Interviewer: The target is an NADPH-dependent FMN reductase-like domain-containing protein from Dermabacter.

Target sequence: MSRALESLAKETTTFDVEFADLKDVNLPFLDELDHPRSGNYERPHTRAWAATVARADAIVWATPQYNGSFSAPLENAIDYLAAEWEGKPLGIIAWGYSNGGLDAARALTPVAASLRMDLVEPLLGYTSYGADLKDGSLTVSEEWKRNATTLLKGLEERAA

Starting binder: PDEDLSPARRRLRARREAREETGEDLKPVALIIDADGLTEAEVDAIIDLLALGPESVVFPPRR

The two are predicted to dock like this:
């Protein structure tokens, strides 16, 4: 308790962070009759999801890499909406074995472009397996920290 | 249940509750959308990155 409070007092970013776990959001496979560009959302779960995305000033898509791509739940959640994404600053953070999930992150870049999102670089990848355990814990590289800093600052600038 | 929330997620809940009580917070909102399939520790690291900055990020080993 006290150590967590001390950590909060040290340094914070400009963001209030919100978190949407797609397992809990629990969207069925897209079930709207009208195209999301119409803005005619009939289902309560779509309207709730739209409200959640609409109130965000910046978006982070966080995904594992499977078979060189991002996950099906993320694709589905993206496909539900249109206008709510447009113009939003976007960071992409991925995890994977061979290239830290960067193939999944790259697979999302044409999606972000189609939605006219403001993609902030760099794409952030992290190897979540074995090679990072050389000192007995997962540590992030100095390169990862530099990339994460650049991404965070870009998001802060664009959301301001 | 709420009692099982990580410190990062407890911090998010506390900030949300305070914001709801006072109306809109002046700070911009960053929404993390977790695609399902990340460990809790991986998600907490993203929360800590966005809330506290990269010097606070620690990833425990996957099991």
């Amino acid at each position: 308790m006290s150590r967590a409070l001390e950590s909060l007092a040290k340094e914070t970013t400009t963001f209030d962070v919100e978190f949407a776990d797609l397992k809990d959001v629990n969207l069925p496979f897209l079930d709207e009759l009208d195209h999301p560009r119409s803005g005619n959302y009939e289902r309560p779960h779509t309207r709730a999801w739209a409200a959640t995305v609409a109130r965000a000033d910046a978006i982070v898509w966080a995904t594992p890499q499977y078979n060189g791509s991002f996950s099906a739940p993320l694709e589905n959640a993206i496909d539900y909406l249109a206008a709510e994404w447009e113009g939003k600053p976007l960071g992409i953070i991925a995890w994977g074995y061979s290239n830290g999930g960067l193939d999944a992150a790259r697979a999302l870049t044409p999606v972000a472009a189609s939605l006219r999102m403001d993609l902030v670089e760099p794409l952030l990848g992290y190897t979540s397996y074995g090679a990072d355990l050389k000192d007995g814990s997962l540590t992030v590289s100095e390169e990862w920290k530099r990339n994460a800093t650049t991404l965070l600052k870009g998001l802060e600038e664009r959301a301001a | 249940p709420d009692e099982d929330l990580s410190p990062a997620r407890r911090r998010l809940r506390a900030r949300r509750e305070a914001r709801e009580e006072t109306g809109e917070d002046l700070k911009p909102v960053a929404l993390i959308i977790d695609a399902d399939g990340l460990t809790e520790a991986e998600v907490d690291a993203i929360i800590d990155l966005l809330a506290l900055g990269p010097e606070s990020v620690v990833f425990p080993p996957r099991r």

Designer: Every structure and binding verdict here is computed, with no experimental measurement behind it.

Interviewer: The binder's loop residue Ala35 touches target Thr63 and Leu74 and bonds through its backbone to Ala62 and Ser71. Binder Leu52, in helix 2, grazes target Leu8 and Glu11 through Thr13. Should I prioritize A35S+L52N?

Designer: Yes, predicted binding rises, and this becomes the working design. Ser35 hydrogen-bonds to target Asp21, while Asn52 brushes target Thr14. The binder's strand also slips by one residue, moving its Ile32 from target Val17 and Phe19 into a hydrophobic pocket. That new fit may explain the gain, but neither mutation can take the credit alone.

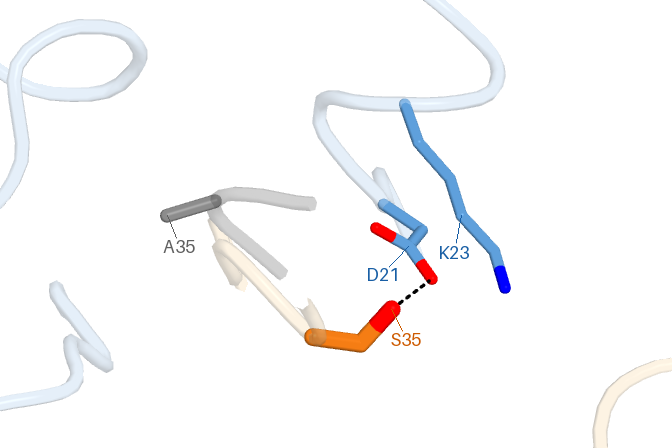
A35S near target Asp21 and Lys23, with the old binder overlaid on the new pose, the old side chain gray, the new one orange and target residues blue. Dashes in these pictures mark polar contacts in a single prediction; the text goes by what most predictions agree on, which may be fewer bonds.

Interviewer: Binder Arg16, in helix 1, forms a salt bridge with target Asp16. Ile32 sits among target Leu22, Trp49, Ile59, Trp61 and Trp85. R16Y+I32L: keep or toss?

Designer: Toss; predicted binding worsens. Tyr16 finds no lasting partner, and the pose shifts, taking Leu32 out of the pocket to target Phe19 and Val60. Either the lost charge or leucine's different branching could be responsible.

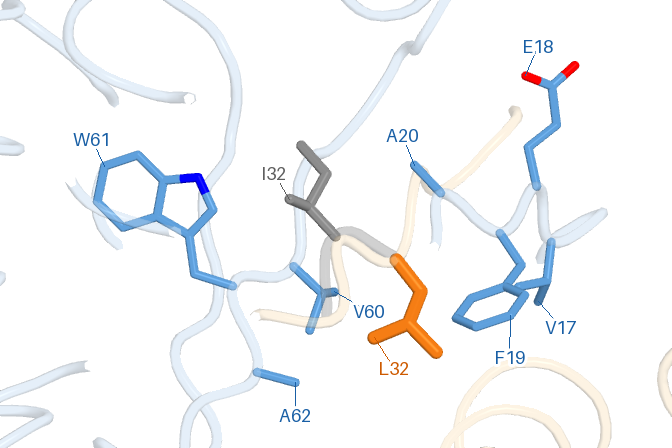
I32L with target Val17 through Ala20 and Val60 through Ala62.

Interviewer: In binder helix 2, Glu42 grazes target Tyr126, while Leu50 rests on target Val60 and shares a backbone hydrogen bond with Phe15. Is E42D+L50H an upgrade?

Designer: No, it's a large predicted downgrade. The binder adopts a different pose, where neither new residue holds a contact. Polar histidine probably suits the surface at target Val60 poorly, though the shorter acid may contribute.

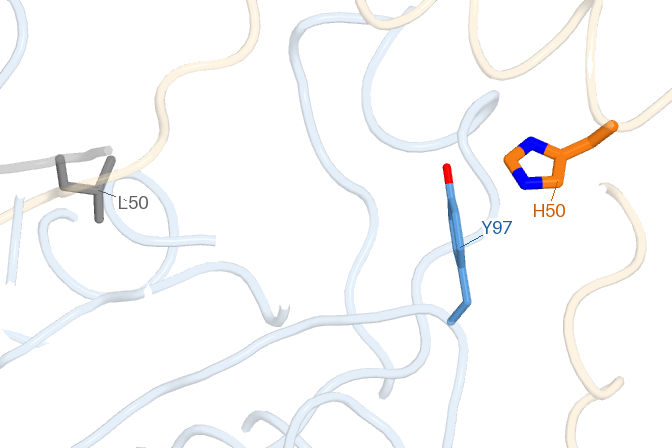
L50H near target Tyr97, with the old binder overlaid on the new pose.

Interviewer: Binder Ile32 occupies its pocket, and Pro54, in a loop, leans on target Thr149 and Leu152. Is the I32F+P54L variant predicted to be the better binder?

Designer: No, predicted worse. The pose shifts, leaving Phe32 against target Phe19, Val60 and Ala62, and Leu54 against target Lys145. Leucine and phenylalanine both leave the pocket, which suggests shape matters as well as hydrophobicity, although each comes with a second mutation.

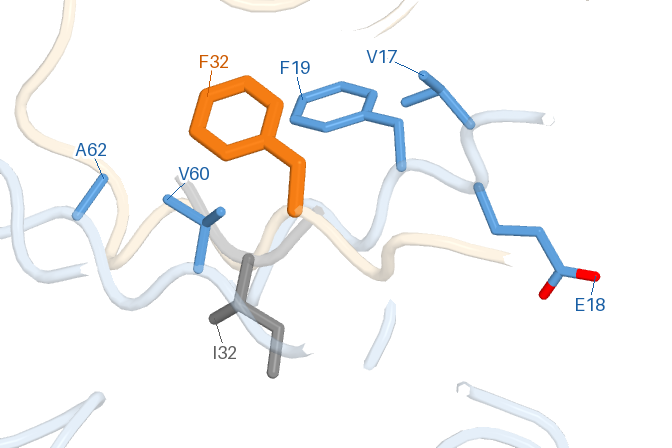
I32F with target Val17, Glu18, Phe19, Val60 and Ala62, the old binder overlaid on the new pose.

Interviewer: Binder Pro28, in the strand, pairs its backbone with target Asp57 and Ala58. The binder's loop residue Leu38 lies against target Trp95. Should I prioritize P28R+L38K?

Designer: No, predicted binding falls. Arg28 keeps the pairing and gains a salt bridge with target Asp16, but approaches the like-charged target Arg55. Lys38 lets go of target Trp95, and losing that hydrophobic contact plausibly outweighs the new bridge.

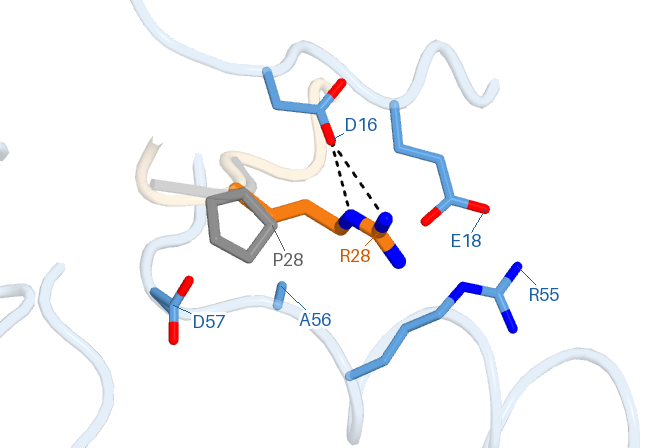
P28R with target Asp16, Glu18, Arg55, Ala56 and Asp57.

Interviewer: Binder Val29 touches target Phe15 and Ala58, with backbone bonds to Asp16 and Glu18. Binder Glu42 only skims target Tyr126. V29R+E42I: keep or toss?

Designer: Toss; predicted binding is far worse. No reliable pose emerges, so there are no new contacts to read. I suspect the long, charged arginine in a nonpolar strand position, but can't separate it from Ile42.

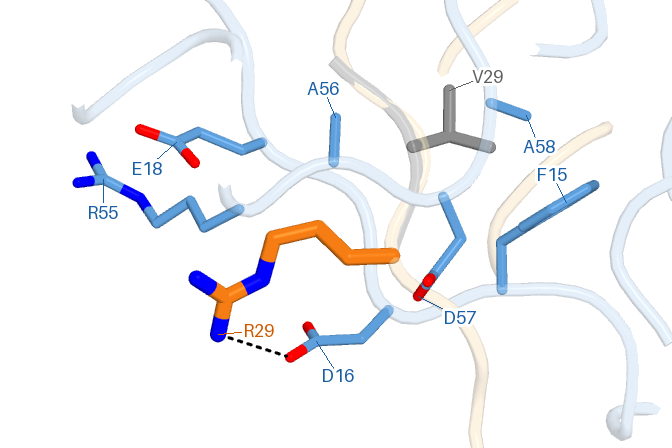
V29R with target Phe15, Asp16, Glu18 and Arg55 through Ala58.

Interviewer: Binder Asp36, in the loop after the strand, hydrogen-bonds to target Tyr66. Is D36E an upgrade?

Designer: No, it's predicted to be a sideways move, so Asp36 stays. The longer glutamate only brushes target Tyr66, suggesting that the hydrogen bond contributes little.

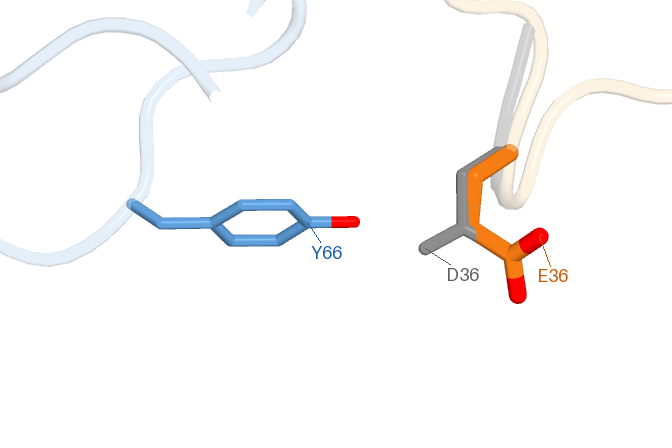
D36E beside target Tyr66.

Interviewer: Binder Leu12, in helix 1, rests against target Val17. Is L12V predicted to bind better?

Designer: No, predicted comparable, and the working design stands. The shorter Val12 hardly reaches target Val17, but binder Val29 now contacts it, perhaps compensating.

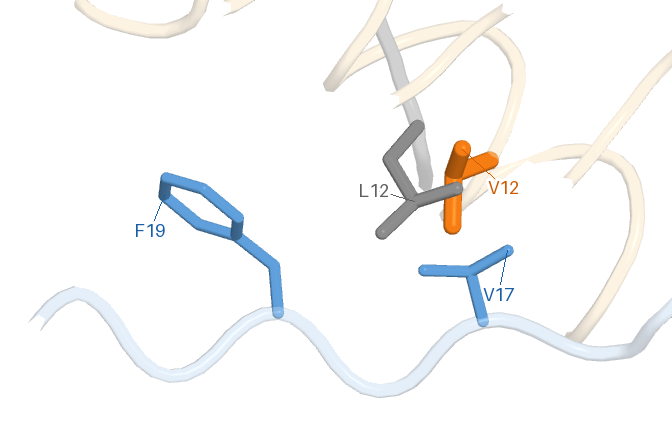
L12V with target Val17 and Phe19.

Interviewer: Binder Val29 lies against target Phe15 and Ala58, and Ser35 hydrogen-bonds to target Asp21. Should I prioritize V29D+S35R?

Designer: No, predicted binding falls sharply, and the complex has no trustworthy pose. Both charges at position 29 now accompany a collapse, consistent with a need for a nonpolar side chain. Bulky Arg35 could also be at fault.

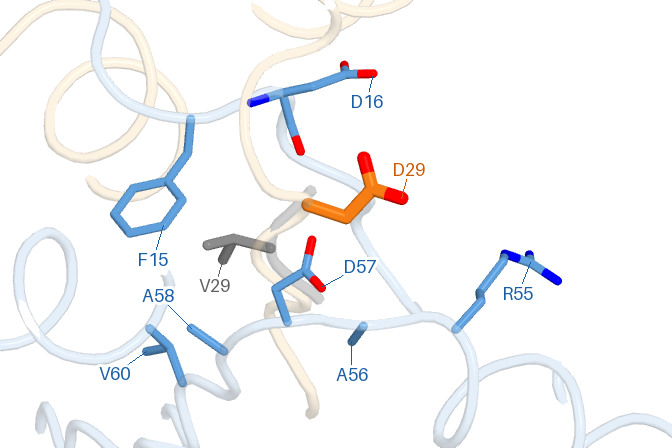
V29D with target Phe15, Asp16, Arg55 through Ala58, and Val60.

Interviewer: Binder Asn52 makes only glancing contact with target Thr14. N52F: keep or toss?

Designer: Keep; predicted binding improves, and Phe52 joins the working design. The ring just skims target Glu11, Thr12 and Thr13, which hardly explains the gain. However, binder Arg15 now hydrogen-bonds to the backbone of target Thr13 and Phe15, and binder Lys27 to that of Thr14. Phenylalanine may help this stretch of target settle against the binder.

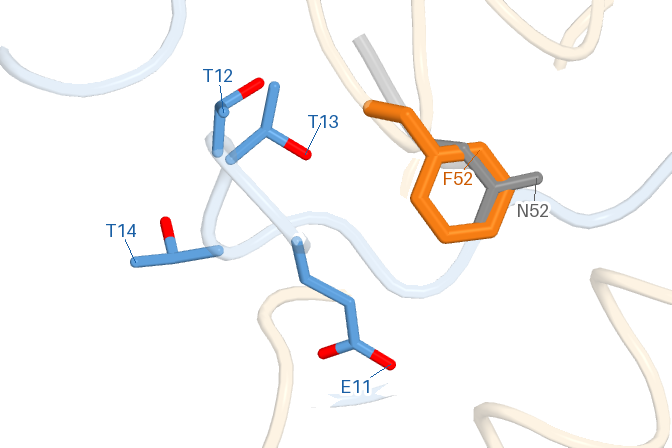
N52F with target Glu11 through Thr14.

Interviewer: Binder Ile33, in the strand, contacts target Phe19, Asp21, Ala62 and Trp95. Ile47, in helix 2, also meets target Phe19. Is I33F+I47Y an upgrade?

Designer: No, it's a predicted downgrade. Tyr47 adds target Val17, but Phe33 loses target Ala62 and Trp95, and neighboring binder Asp34 loses its backbone bond to Ala62. Two extra rings may crowd target Phe19 and loosen the strand's end.

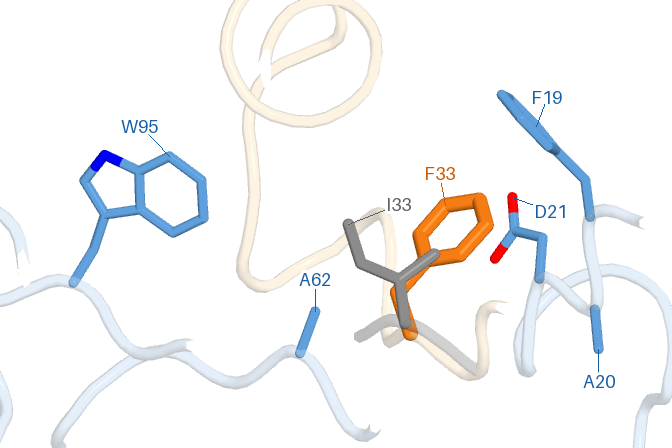
I33F with target Phe19, Ala20, Asp21, Ala62 and Trp95.

Interviewer: Binder Ile32 is still in its tryptophan-lined pocket, and Leu38 touches target Trp95. Is I32Y+L38V predicted to be the better binder?

Designer: No, predicted much worse. Val38 retains target Trp95. Tyr32 keeps its backbone bonds but trades target Leu22 and Trp61 for Ala20, Thr52 and Val53, while binder Asp34 loses its bond to target Ala62. A poorly fitting ring seems likelier than the smaller valine to be the cause.

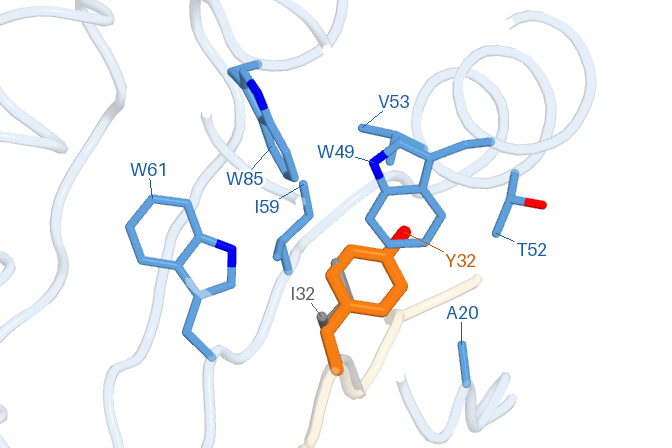
I32Y with target Ala20, Trp49, Thr52, Val53, Ile59, Trp61 and Trp85.

Interviewer: Binder Leu31 nestles against target Phe19 and Val60, its backbone paired with Glu18 and Ala20. Should I prioritize L31R?

Designer: No, predicted binding drops steeply. The pose shifts and the strand changes partners, pairing Arg31 with target Ala58 and Val60. Its side chain forms a salt bridge with target Glu18 but sits near target Arg55. The hydrophobic site apparently rejects a charge, and the bridge doesn't make up for the rearrangement.

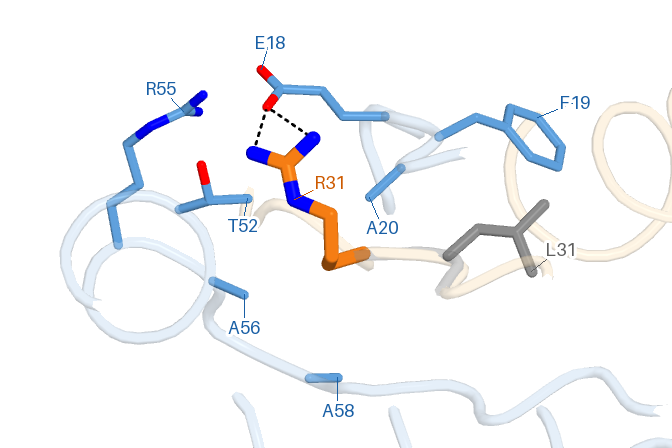
L31R with target Glu18, Phe19, Ala20, Thr52, Arg55, Ala56 and Ala58.

Interviewer: Binder Val29 contacts target Phe15 and Ala58, and Phe59, in the binder's tail, covers target Leu138, Thr139 and Val140. V29L+F59M: keep or toss?

Designer: Either; predicted binding is about the same, so neither is carried forward. Leu29 keeps valine's contacts and adds target Val60, while Met59 holds only target Val140. Both sites may tolerate other nonpolar residues, or a gain may cancel a loss.

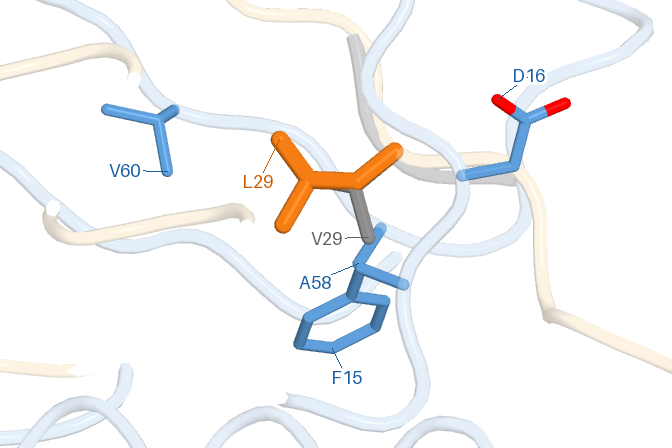
V29L with target Phe15, Asp16, Ala58 and Val60.

Interviewer: Binder Pro28 pairs with target Asp57 and Ala58. Binder Asp36 bonds to target Tyr66 and, through its backbone, Trp95. Is P28R+D36R an upgrade?

Designer: No, the prediction is a sideways move, and the working design stays. Arg28 again bridges to target Asp16 near Arg55, while Arg36 turns to target Lys23. Arginine seems tolerable at 28, which casts more suspicion on L38K in the earlier pair.

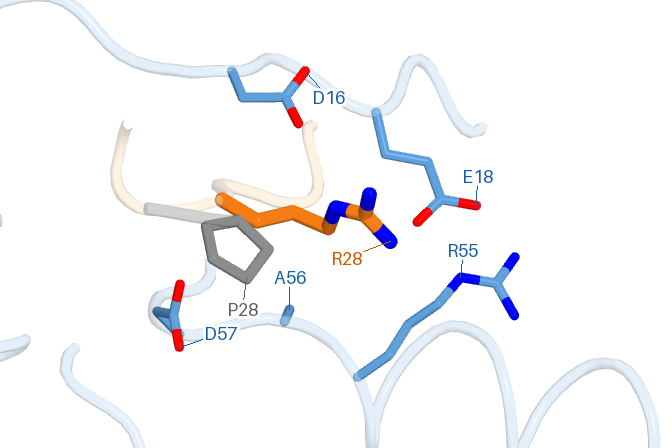
P28R with target Asp16, Glu18 and Arg55 through Asp57.

Interviewer: Binder Phe52 skims target Glu11 through Thr13, and Phe59 lies over target Leu138 through Val140. Is F52T+F59L predicted to bind better?

Designer: No, predicted worse. Neither replacement keeps a stable contact. Hydrogen bonds from binder Arg15, Lys27 and Leu50 to target Phe15, Thr14 and Thr13, respectively, also disappear. That fits a supporting role for Phe52, though the detached Leu59 may matter too.

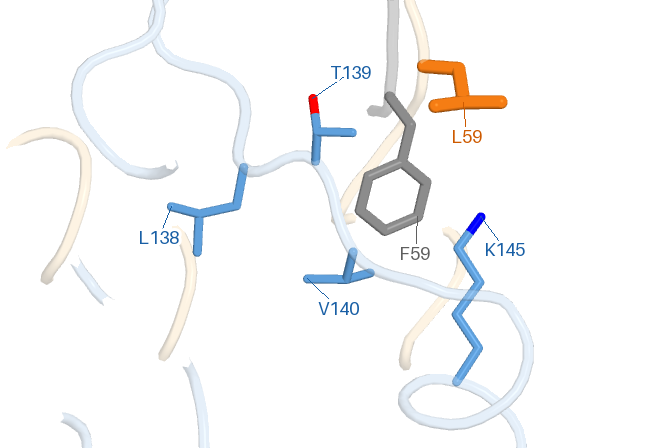
F59L with target Leu138, Thr139, Val140 and Lys145.

Interviewer: Binder Ser56, in the tail, has no consistent target partner. Should I prioritize S56N?

Designer: No particular reason to; predicted binding is unchanged, and serine stays. Asn56 touches target Ser7 and hydrogen-bonds to the backbone of Glu11, but binder Phe59 loses target Leu138. These peripheral changes may offset each other.

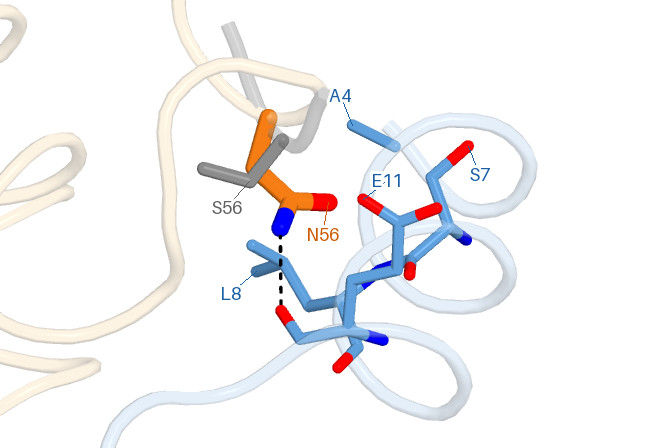
S56N with target Ala4, Ser7, Leu8 and Glu11.

Interviewer: Binder Leu12 touches target Val17, and Asp36 bonds to target Tyr66 and Trp95. L12V+D36E: keep or toss?

Designer: Keep; predicted binding improves, and both enter the working design. Val12 holds target Val17, which binder Val29 now also touches, while Glu36 lightly contacts target Pro64, Tyr66 and Trp95. Each mutation was neutral alone, before Phe52 arrived, so the gain may depend on the combination or that background. The contacts don't settle it.

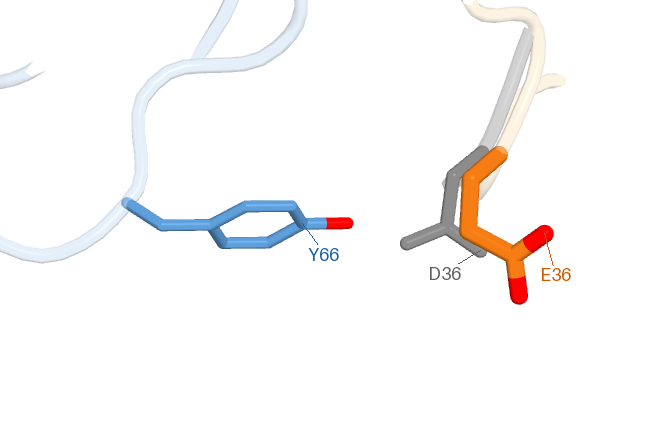
D36E next to target Tyr66.

Interviewer: Which design comes out best overall?

Designer: That one, which differs from the start by L12V+A35S+D36E+L52F. It is predicted to bind far better, with a confidently modelled interface.

Final binder: PDEDLSPARRRVRARREAREETGEDLKPVALIIDSEGLTEAEVDAIIDLLAFGPESVVFPPRR

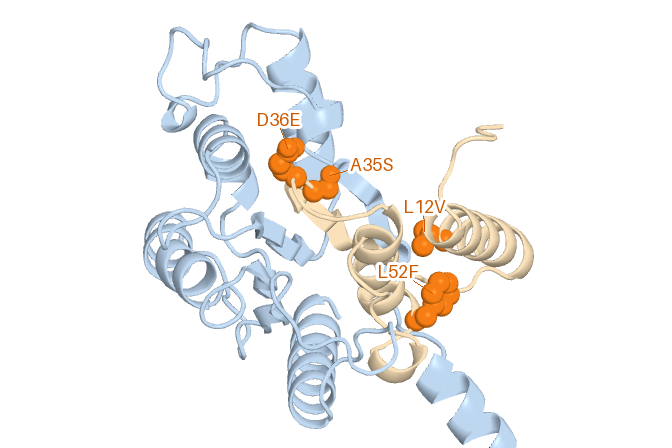
The final complex, with the target pale blue, the binder pale orange and side chains that differ from the start as orange spheres.

Interviewer: What does this target want from a binder?

Designer: The predictions favor a strand, binder residues 27 to 34, whose backbone pairs with two target segments, Thr14 to Ala20 and Ala58 to Ala62. Its central side chains are best kept aliphatic: valine or leucine at 29 by target Phe15, leucine at 31 by Phe19 and Val60, and isoleucine at 33 by Phe19 and Trp95. At 32 they favor isoleucine, filling the pocket of target Leu22, Trp49, Ile59, Trp61 and Trp85.

Around the strand, they favor nonpolar residues at binder 38 against target Trp95 and at 47 and 50 against Phe19 and Val60, plus phenylalanine at 52 and probably 59. Polar contacts sit at the edges, with binder Arg16 at target Asp16 and binder Ser35 at target Asp21. Binder positions 12, 28, 36 and 56 look more forgiving.

The predictions argue against charge at 29, 31 or 38, histidine at 50, and aromatic rings at 32 or 33, though only L31R is isolated from other mutations. They never reward a new salt bridge that comes at the expense of hydrophobic packing.